The target is a Campylobacteraceae protein containing a transposase IS111A/IS1328/IS1533 N-terminal domain, and the sequence used may be one domain of it: MDEILLKNSIILKKSQSVNLNELFKTRSYSCMLGVDLSSKNVIVFYRDAKSRFISKDALRLEEMSKVVIKQSGRVVKEKLFFYNSEICSKALNLLKQSGWKCFFVM

The starting design is a minibinder of 92 residues: SGGKFKWKGKTAKYWYNKKTKIFTMIMRDKNGDPVLVAHAKNLKFKFYDSDGDEVPESMDSAIFSKKTKGLTKKDLRKILAKLERIIAKADN

The predicted pose of the binder on its target:
Amino acid sequence: MDEILLKNSIILKKSQSVNLNELFKTRSYSCMLGVDLSSKNVIVFYRDAKSRFISKDALRLEEMSKVVIKQSGRVVKEKLFFYNSEICSKALNLLKQSGWKCFFVM
Amino acid sequence: SGGKFKWKGKTAKYWYNKKTKIFTMIMRDKNGDPVLVAHAKNLKFKFYDSDGDEVPESMDSAIFSKKTKGLTKKDLRKILAKLERIIAKADN
Repeated sequence: MDEILLKNSIILKKSQSVNLNELFKTRSYSCMLGVDLSSKNVIVFYRDAKSRFISKDALRLEEMSKVVIKQSGRVVKEKLFFYNSEICSKALNLLKQSGWKCFFVM
Repeated sequence: SGGKFKWKGKTAKYWYNKKTKIFTMIMRDKNGDPVLVAHAKNLKFKFYDSDGDEVPESMDSAIFSKKTKGLTKKDLRKILAKLERIIAKADN
């Protein structure tokens, strides 16, 4: 996770991993909560999967984020999504409209 | 290009994007807590303390050491020189 964040010039001064398997049945997503240099709460998702990311996946990602944010008690200001697959333009637009910043990882 | 180095028992991880000329580094203690952050664009460096507050180079030495969990301004000068060498090598 640190390498992916550093590659995109993202610095979290505090961070903690979120165990998604306690909340959701997922093997492809990693989640982290953190605080950036402007003291904003940030949520980060990384999807490690080769299948194309489609609109159904975008809706699931938003649902997971809402649950994690609610349980954290934080006012999250930034939503960051990292992926290593092809992504459907409709899915990408859905995420951007919901306030996500999306990053392709080689 | 990215990498890491050790400094007085602390670990620094960094990344440099040669296209944007943006450099980032975070140095953490053995507990994983940040002690110093560096960010640069075109070799214009800014440093941040363990709380994420910007640290000017002119800051009082005792205050600097407190805010960076025991680093000295001499450490900062040496770290800066190292980061500049990393960038110069990557740009070459």

The site on the target takes in Asp2, Glu3, Leu6 and Lys7 on a helix, Ser9, Ile11, Leu12 and Leu37 in loops, and Lys13 and Lys14 on a strand. It therefore offers nonpolar side chains with charged ones close by. All structures and outcomes described here are computational predictions, and none comes from experiment.

The starting binder meets this surface with its strands. Trp15 on strand 2 lies against target Leu6 and Lys7. On strand 3, Thr24 hydrogen-bonds to the backbone of target Leu6 and contacts target Ser9 and Ile11, while Ile26 rests on target Leu6. Val37 on strand 4 meets target Ile11, and Tyr48 on strand 5 meets target Leu37. Each variant is built on and compared with the template, meaning the best design so far. Residues belong to the binder unless identified as the target's.

The first variant, Arg28Tyr/Val37Trp, ranks lower than the starting design. In the template, Arg28 on strand 3 grazes target Asp2, and Val37 sits against target Ile11. The variant cannot be placed on the target with confidence, so there are no new contacts to interpret. Losing a positive charge near an aspartate could matter, as could the bulk of tryptophan, but the two cannot be separated here.

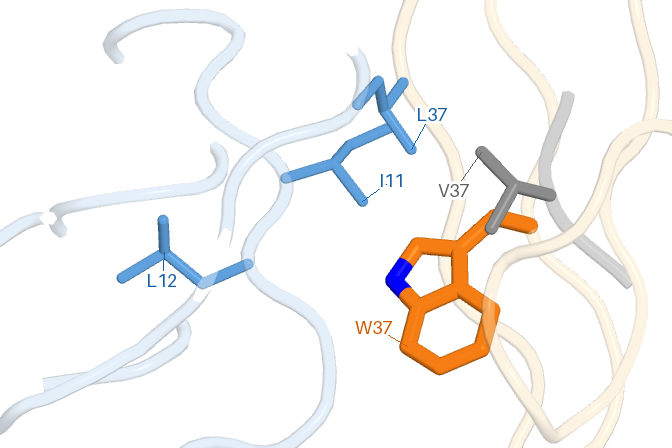
Val37Trp near target Ile11, Leu12 and Leu37, with the old side chain in gray, the new one in orange and target residues in blue. Each close-up shows one of several predicted models, with close polar atoms joined by dashes; the discussion ignores those that don't recur across predictions.

Trp15His is predicted to improve binding and is carried forward. Histidine lies against target Leu6 and Lys7, just as tryptophan does. A smaller, more polar ring may suit a spot shared by a leucine and a charged lysine, although the unchanged partners leave the cause of the gain uncertain.

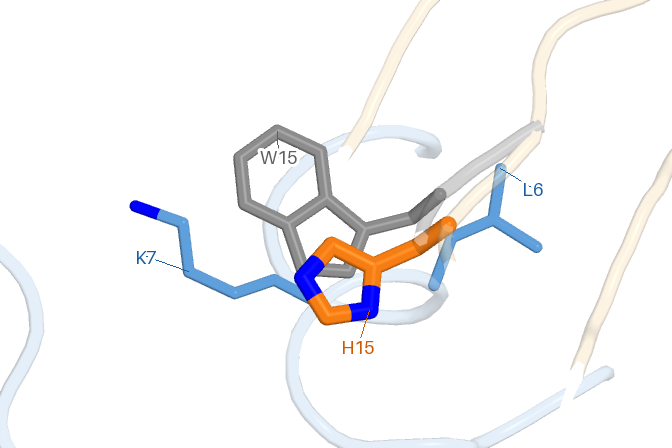
Trp15His beside target Leu6 and Lys7.

Lys82Glu leaves the ranking about where it is. The position lies on binder helix 2, where neither side chain keeps a steady contact with the target. Reversing a charge outside the interface appears to matter little here, and the template keeps Lys82.

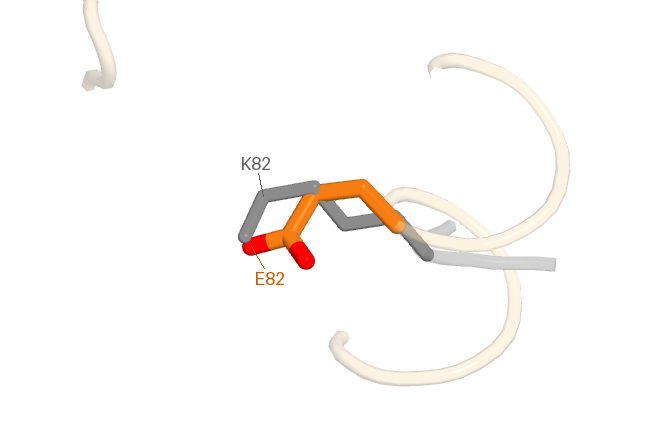
Lys82Glu, with no target residue near enough to be drawn.

Tyr48Glu/Asp51Ile ranks roughly level with the template and is not adopted. Glu48 only brushes target Leu37, against which the tyrosine packs, and loop position 51 trades faint contact with target Lys13 and Lys14 for faint contact with target Leu37 and Ser38. The rest of the interface rearranges. Thr24 moves its hydrogen bond from target Leu6 to target Ser9, Ile26 shifts from target Leu6 to target Ile11, and binder Lys13 replaces Arg28 in a salt bridge with target Asp2. These gains and losses may offset one another.

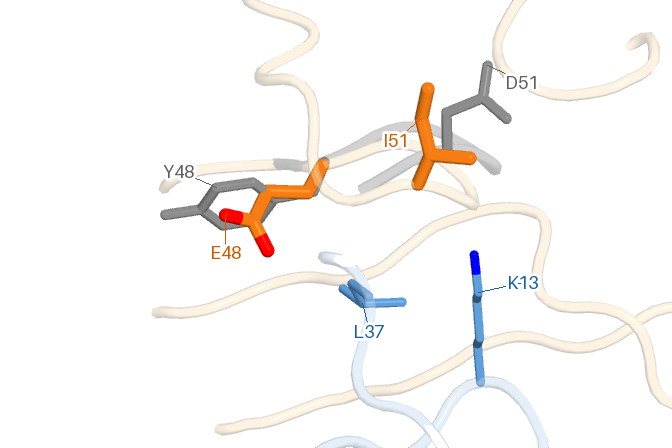
Tyr48Glu/Asp51Ile near target Lys13 and Leu37, with the old binder laid onto the new pose.

Lys13Ser/Val37Phe ranks far higher and becomes the template, which also retains His15. Phe37 keeps valine's contact with target Ile11 and extends to target Lys13, whose long hydrocarbon stem can support an aromatic ring. On strand 2, binder Lys13 lies against target Glu3, whereas Ser13 only skims target Leu6. Binder Lys4 now forms a salt bridge with target Glu3, perhaps because serine leaves it room. Either change, or both, could account for the gain.

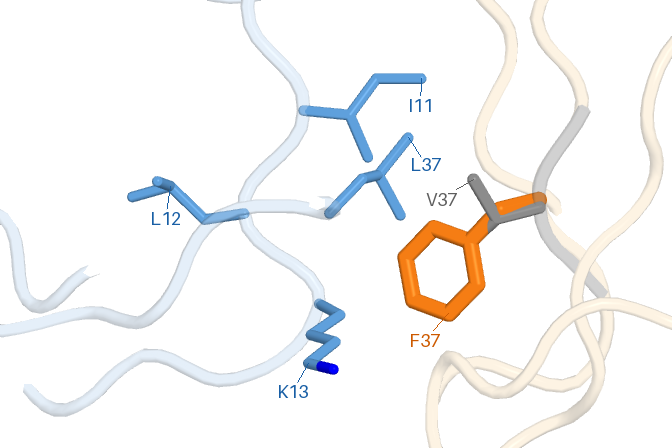
Val37Phe among target Ile11, Leu12, Lys13 and Leu37.

With Phe37Tyr/Ala38Phe, the design ranks worse. Tyr37 still meets target Ile11 and Lys13, and its strand 4 neighbour at 38 hardly reaches target Ile11 even as phenylalanine. Elsewhere, Ile22 gains packing against target Ser9 and His39 against target Leu37, and the Gly52 backbone hydrogen-bonds to target Lys13. However, the Lys4 salt bridge disappears and Ile26 leaves target Leu6. Those losses may outweigh the additions, a reminder that new contacts need not make a better design.

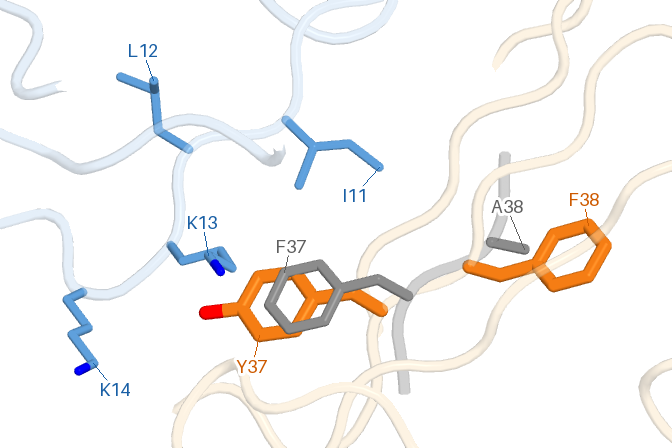
Phe37Tyr/Ala38Phe alongside target Ile11, Leu12, Lys13 and Lys14.

Ser13Trp/Ile22Gln is predicted to impair binding. Position 22 on strand 3 has only marginal contact with target Ser9 in either form. Trp13 exchanges serine's light touch on target Leu6 for packing against target Glu3, and Lys4 loses its salt bridge to that glutamate. The large ring may displace a useful charge pair, though a cost from Gln22 cannot be excluded.

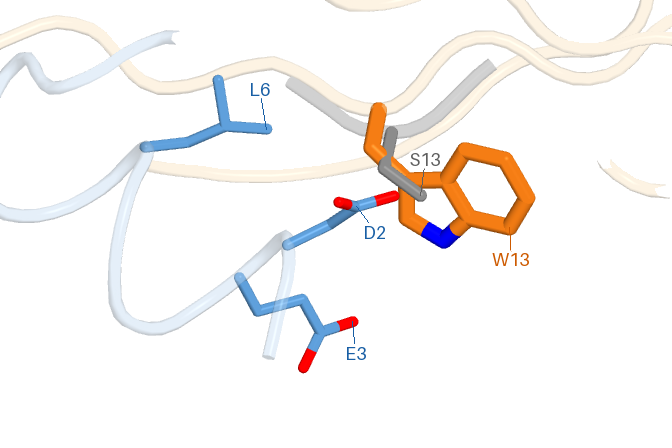
Ser13Trp near target Asp2, Glu3 and Leu6.

Phe37Trp/His39Phe ranks below the template. Trp37 keeps target Ile11 and Lys13 as partners, and Phe39, also on strand 4, presses on target Ile11 where histidine only grazes it. Thr24 gains packing against target Leu6 and the Gly52 backbone bonds to target Lys13, but Ile26 loses its hold on target Leu6. Extra bulk on strand 4 may shift the sheet away from its preferred fit, which would also be consistent with Phe37Tyr/Ala38Phe.

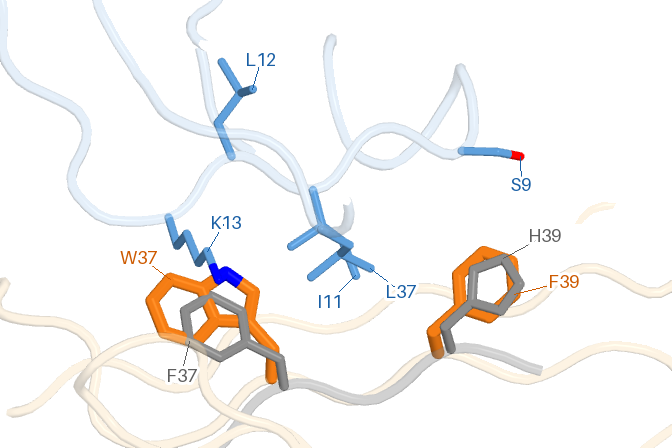
Phe37Trp/His39Phe with target Ser9, Ile11, Leu12, Lys13 and Leu37.

His15Tyr makes no appreciable difference to predicted binding. Tyrosine covers target Leu6 and Lys7 as histidine does, suggesting that this contact does not depend on the particular chemistry of the imidazole ring. His15 stays in the template.

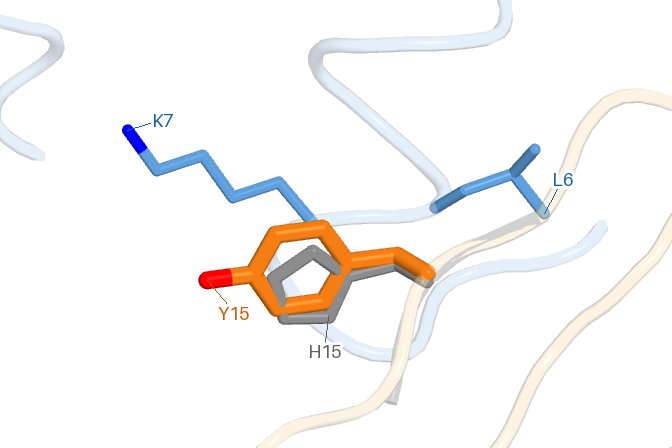
His15Tyr next to target Leu6 and Lys7.

Tyr48Lys ranks far lower. Lysine still lies against target Leu37, and Phe37 even gains contact with that leucine, so the contacts alone do not explain the drop. A flexible, charged chain may be a poorer cover for leucine than a ring is. Since glutamate is tolerated here, albeit with a second change and on an earlier template, positive charge near target Lys13 and Lys14 may also be a factor.

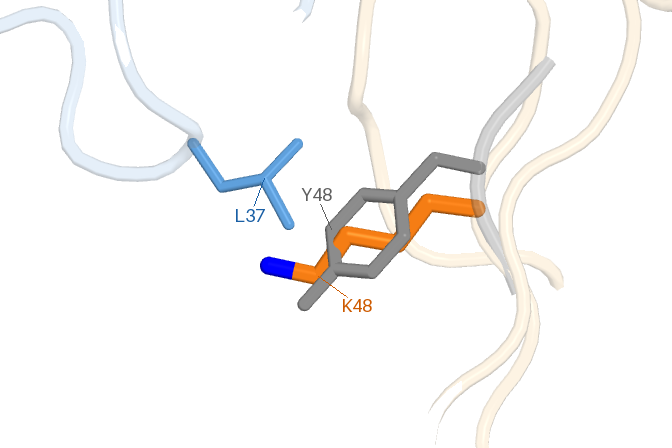
Tyr48Lys beside target Leu37.

His15Asn/Leu80Lys ranks about the same as the template, and neither change is kept. Asn15 maintains the contacts with target Leu6 and Lys7, while position 80 on helix 2 has no lasting target contact before or after. Position 15 seems able to do its job without a ring.

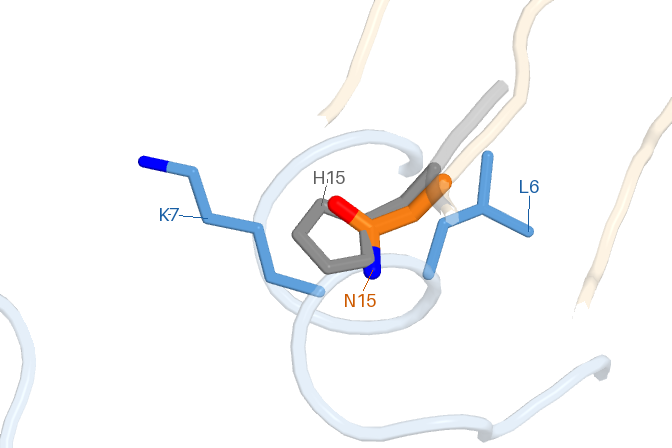
His15Asn against target Leu6 and Lys7.

Gly52Arg is predicted to impair binding severely. In the template, this loop glycine lightly touches target Lys13 and Leu37, and the variant has no reliable bound arrangement. Glycine fits tight spaces and allows backbone angles that other residues resist, so arginine could crowd the target or distort the loop.

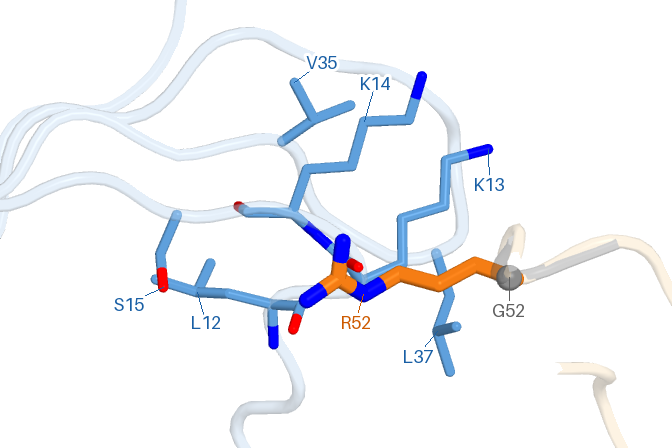
Gly52Arg laid onto the earlier design's pose, near target Leu12, Lys13, Lys14, Ser15, Val35 and Leu37.

Ser1Glu/Ser13Trp ranks worse. Residue 1, at the tip of the chain, makes no steady target contact as serine or glutamate. Trp13 again settles against target Glu3, and the Lys4 salt bridge again disappears. Seeing the same pattern with different companion changes strengthens the inference that tryptophan at 13 is responsible.

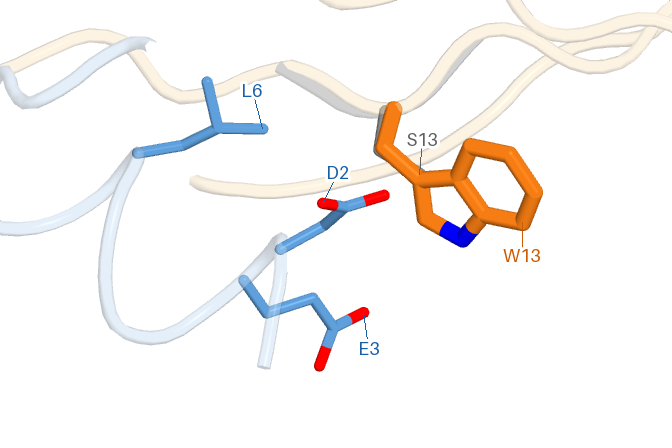
Ser13Trp with target Asp2, Glu3 and Leu6.

For Ile26Arg, the ranking falls far below the template's. Isoleucine gives target Leu6 a nonpolar partner, whereas arginine turns to target Asp2, packing against it and forming a salt bridge. The bridge between Lys4 and target Glu3 is lost as well. The new charge pair apparently cannot repay these losses, which is plausible because charged groups must shed favorable interactions with water in order to pair.

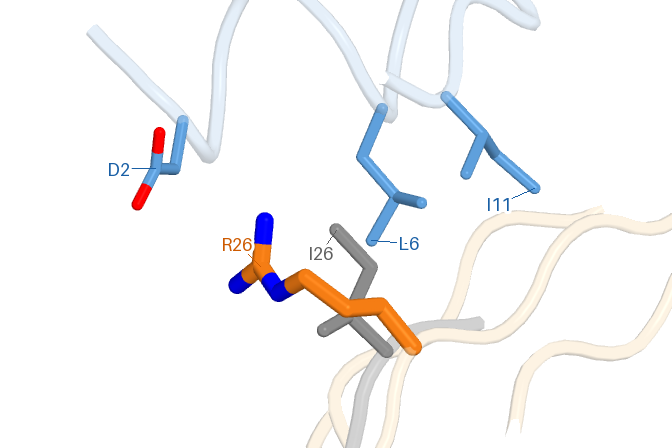
Ile26Arg among target Asp2, Leu6 and Ile11.

Gly52Leu ranks much worse. In place of glycine's glancing contacts with target Lys13 and Leu37, there is again no trustworthy model of the complex. Leucine is uncharged, so charge cannot be the shared explanation for this result and that of Gly52Arg. Limited room or a need for glycine's backbone freedom would fit both.

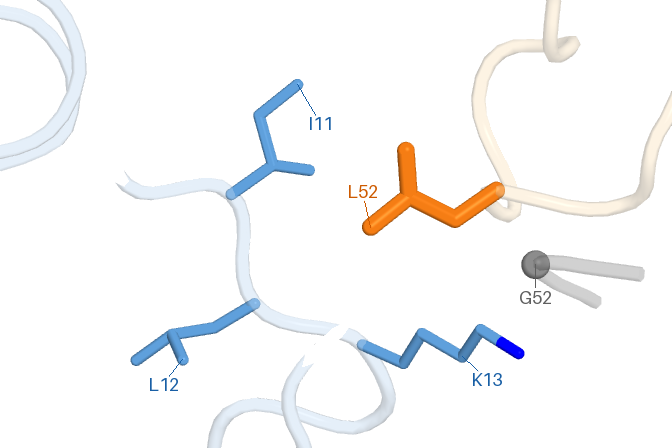
Gly52Leu near target Ile11, Leu12 and Lys13.

His15Lys/Tyr48His is predicted to impair binding greatly. Lys15 still rests on target Leu6 and Lys7, and His48 on target Leu37, so the contacts offer no clear cause. Lys15 brings a like charge close to target Lys7, and His48 offers less nonpolar surface than tyrosine. Either could contribute.

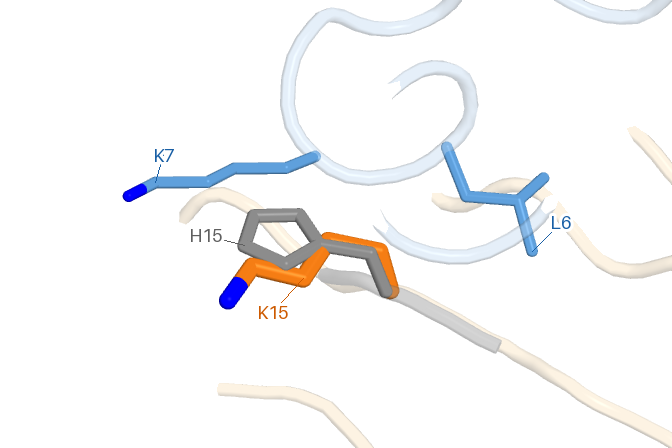
His15Lys beside target Leu6 and Lys7.

Met25Ile/Tyr48Val ranks far lower than the template. Position 25 on strand 3 stays at the fringe of target Leu6 and Ile11, and Val48 still contacts target Leu37. Thr24 now packs against target Leu6 but loses its hydrogen bond to that residue's backbone, and the Lys4 salt bridge breaks. The branched residue next to Thr24 or the shorter side chain at 48 may alter how the sheet sits.

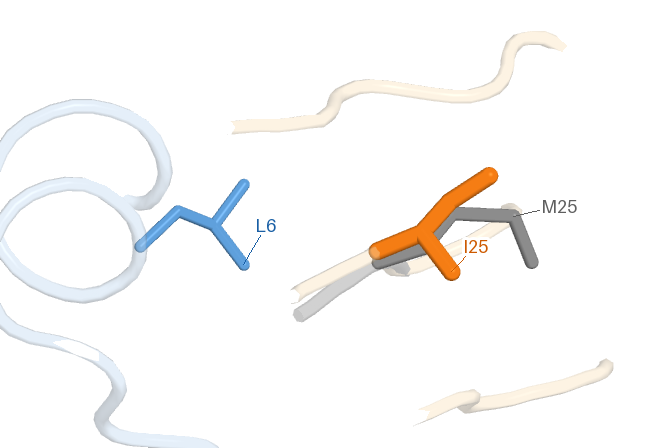
Met25Ile near target Leu6.

With Tyr48Leu, predicted binding is essentially unchanged, and Tyr48 is retained. Leucine only brushes target Lys13 and Leu37, but His39 now packs against that target leucine, possibly making up for the missing ring. A fairly large nonpolar side chain thus appears to be an acceptable substitute here.

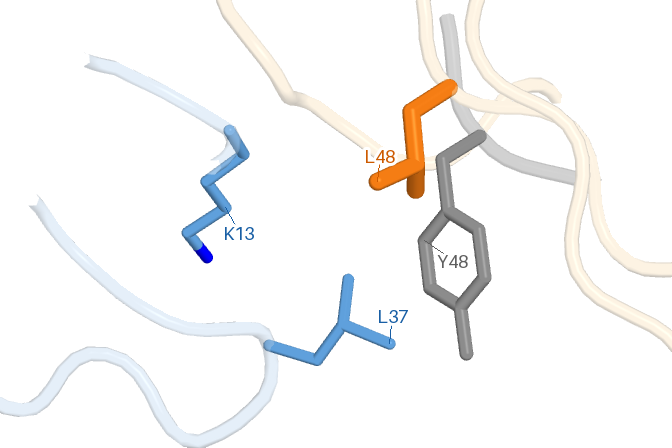
Tyr48Leu with target Lys13 and Leu37.

Tyr14Phe/Ile22Ser ranks lower. Position 14 on strand 2 skims target Leu6 and position 22 skims target Ser9, both before and after, so the contacts leave the result unexplained. Both variants that make position 22 polar rank worse, which hints that isoleucine supports the binder's own sheet, but neither tests that change alone.

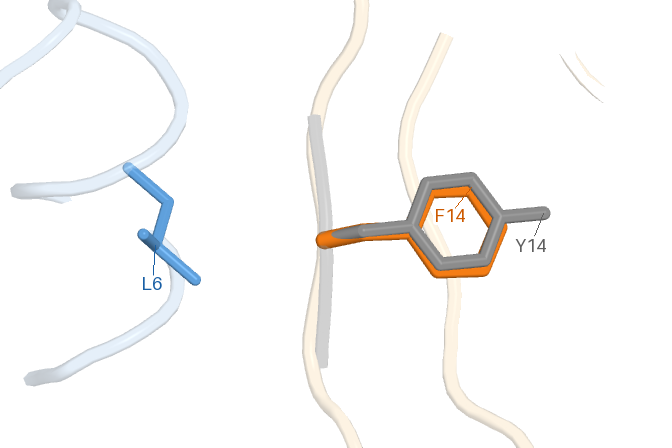
Tyr14Phe close to target Leu6.

The best design overall carries Lys13Ser/Trp15His/Val37Phe, ranks far higher than the start and has a confidently predicted interface. Its sequence is: SGGKFKWKGKTASYHYNKKTKIFTMIMRDKNGDPVLFAHAKNLKFKFYDSDGDEVPESMDSAIFSKKTKGLTKKDLRKILAKLERIIAKADN

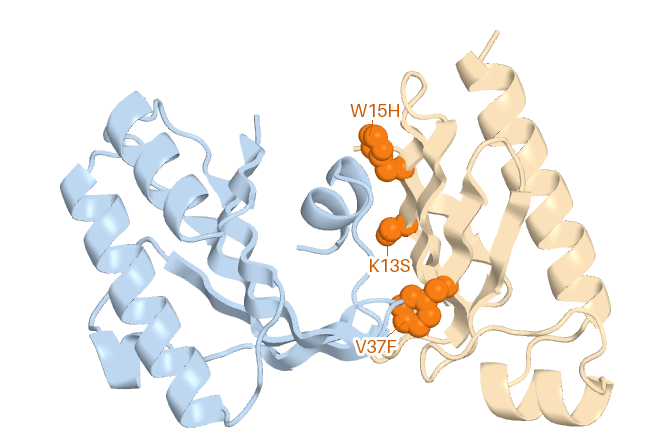
The whole final complex, with the target in pale blue, the binder in pale orange and the side chains that differ from the start as orange spheres.

For this target, the predictions favor a sheet that covers target Leu6, Ile11 and Leu37 with well-fitted, largely nonpolar side chains. That means isoleucine at binder position 26, phenylalanine at 37, where it also reaches target Lys13, and tyrosine at 48, with leucine a tolerated alternative. Thr24 adds a hydrogen bond to the backbone of target Leu6, while Lys4 and Arg28 pair with target Glu3 and Asp2, respectively. Against target Leu6 and Lys7, position 15 does better with histidine than with tryptophan, and tyrosine or asparagine serves about as well as histidine. The favored design also keeps a small serine at 13 and glycine at 52.

The predictions argue against arginine at 26, lysine at 48, large side chains at 52 and, most likely, tryptophan at 13. Paired changes give less certain warnings about further bulk on strand 4, histidine or valine at 48, lysine at 15 and polar residues at 22. Throughout, new contacts tend not to help when they come at the cost of Ile26 packing against target Leu6 or of the salt bridge from Lys4 to target Glu3.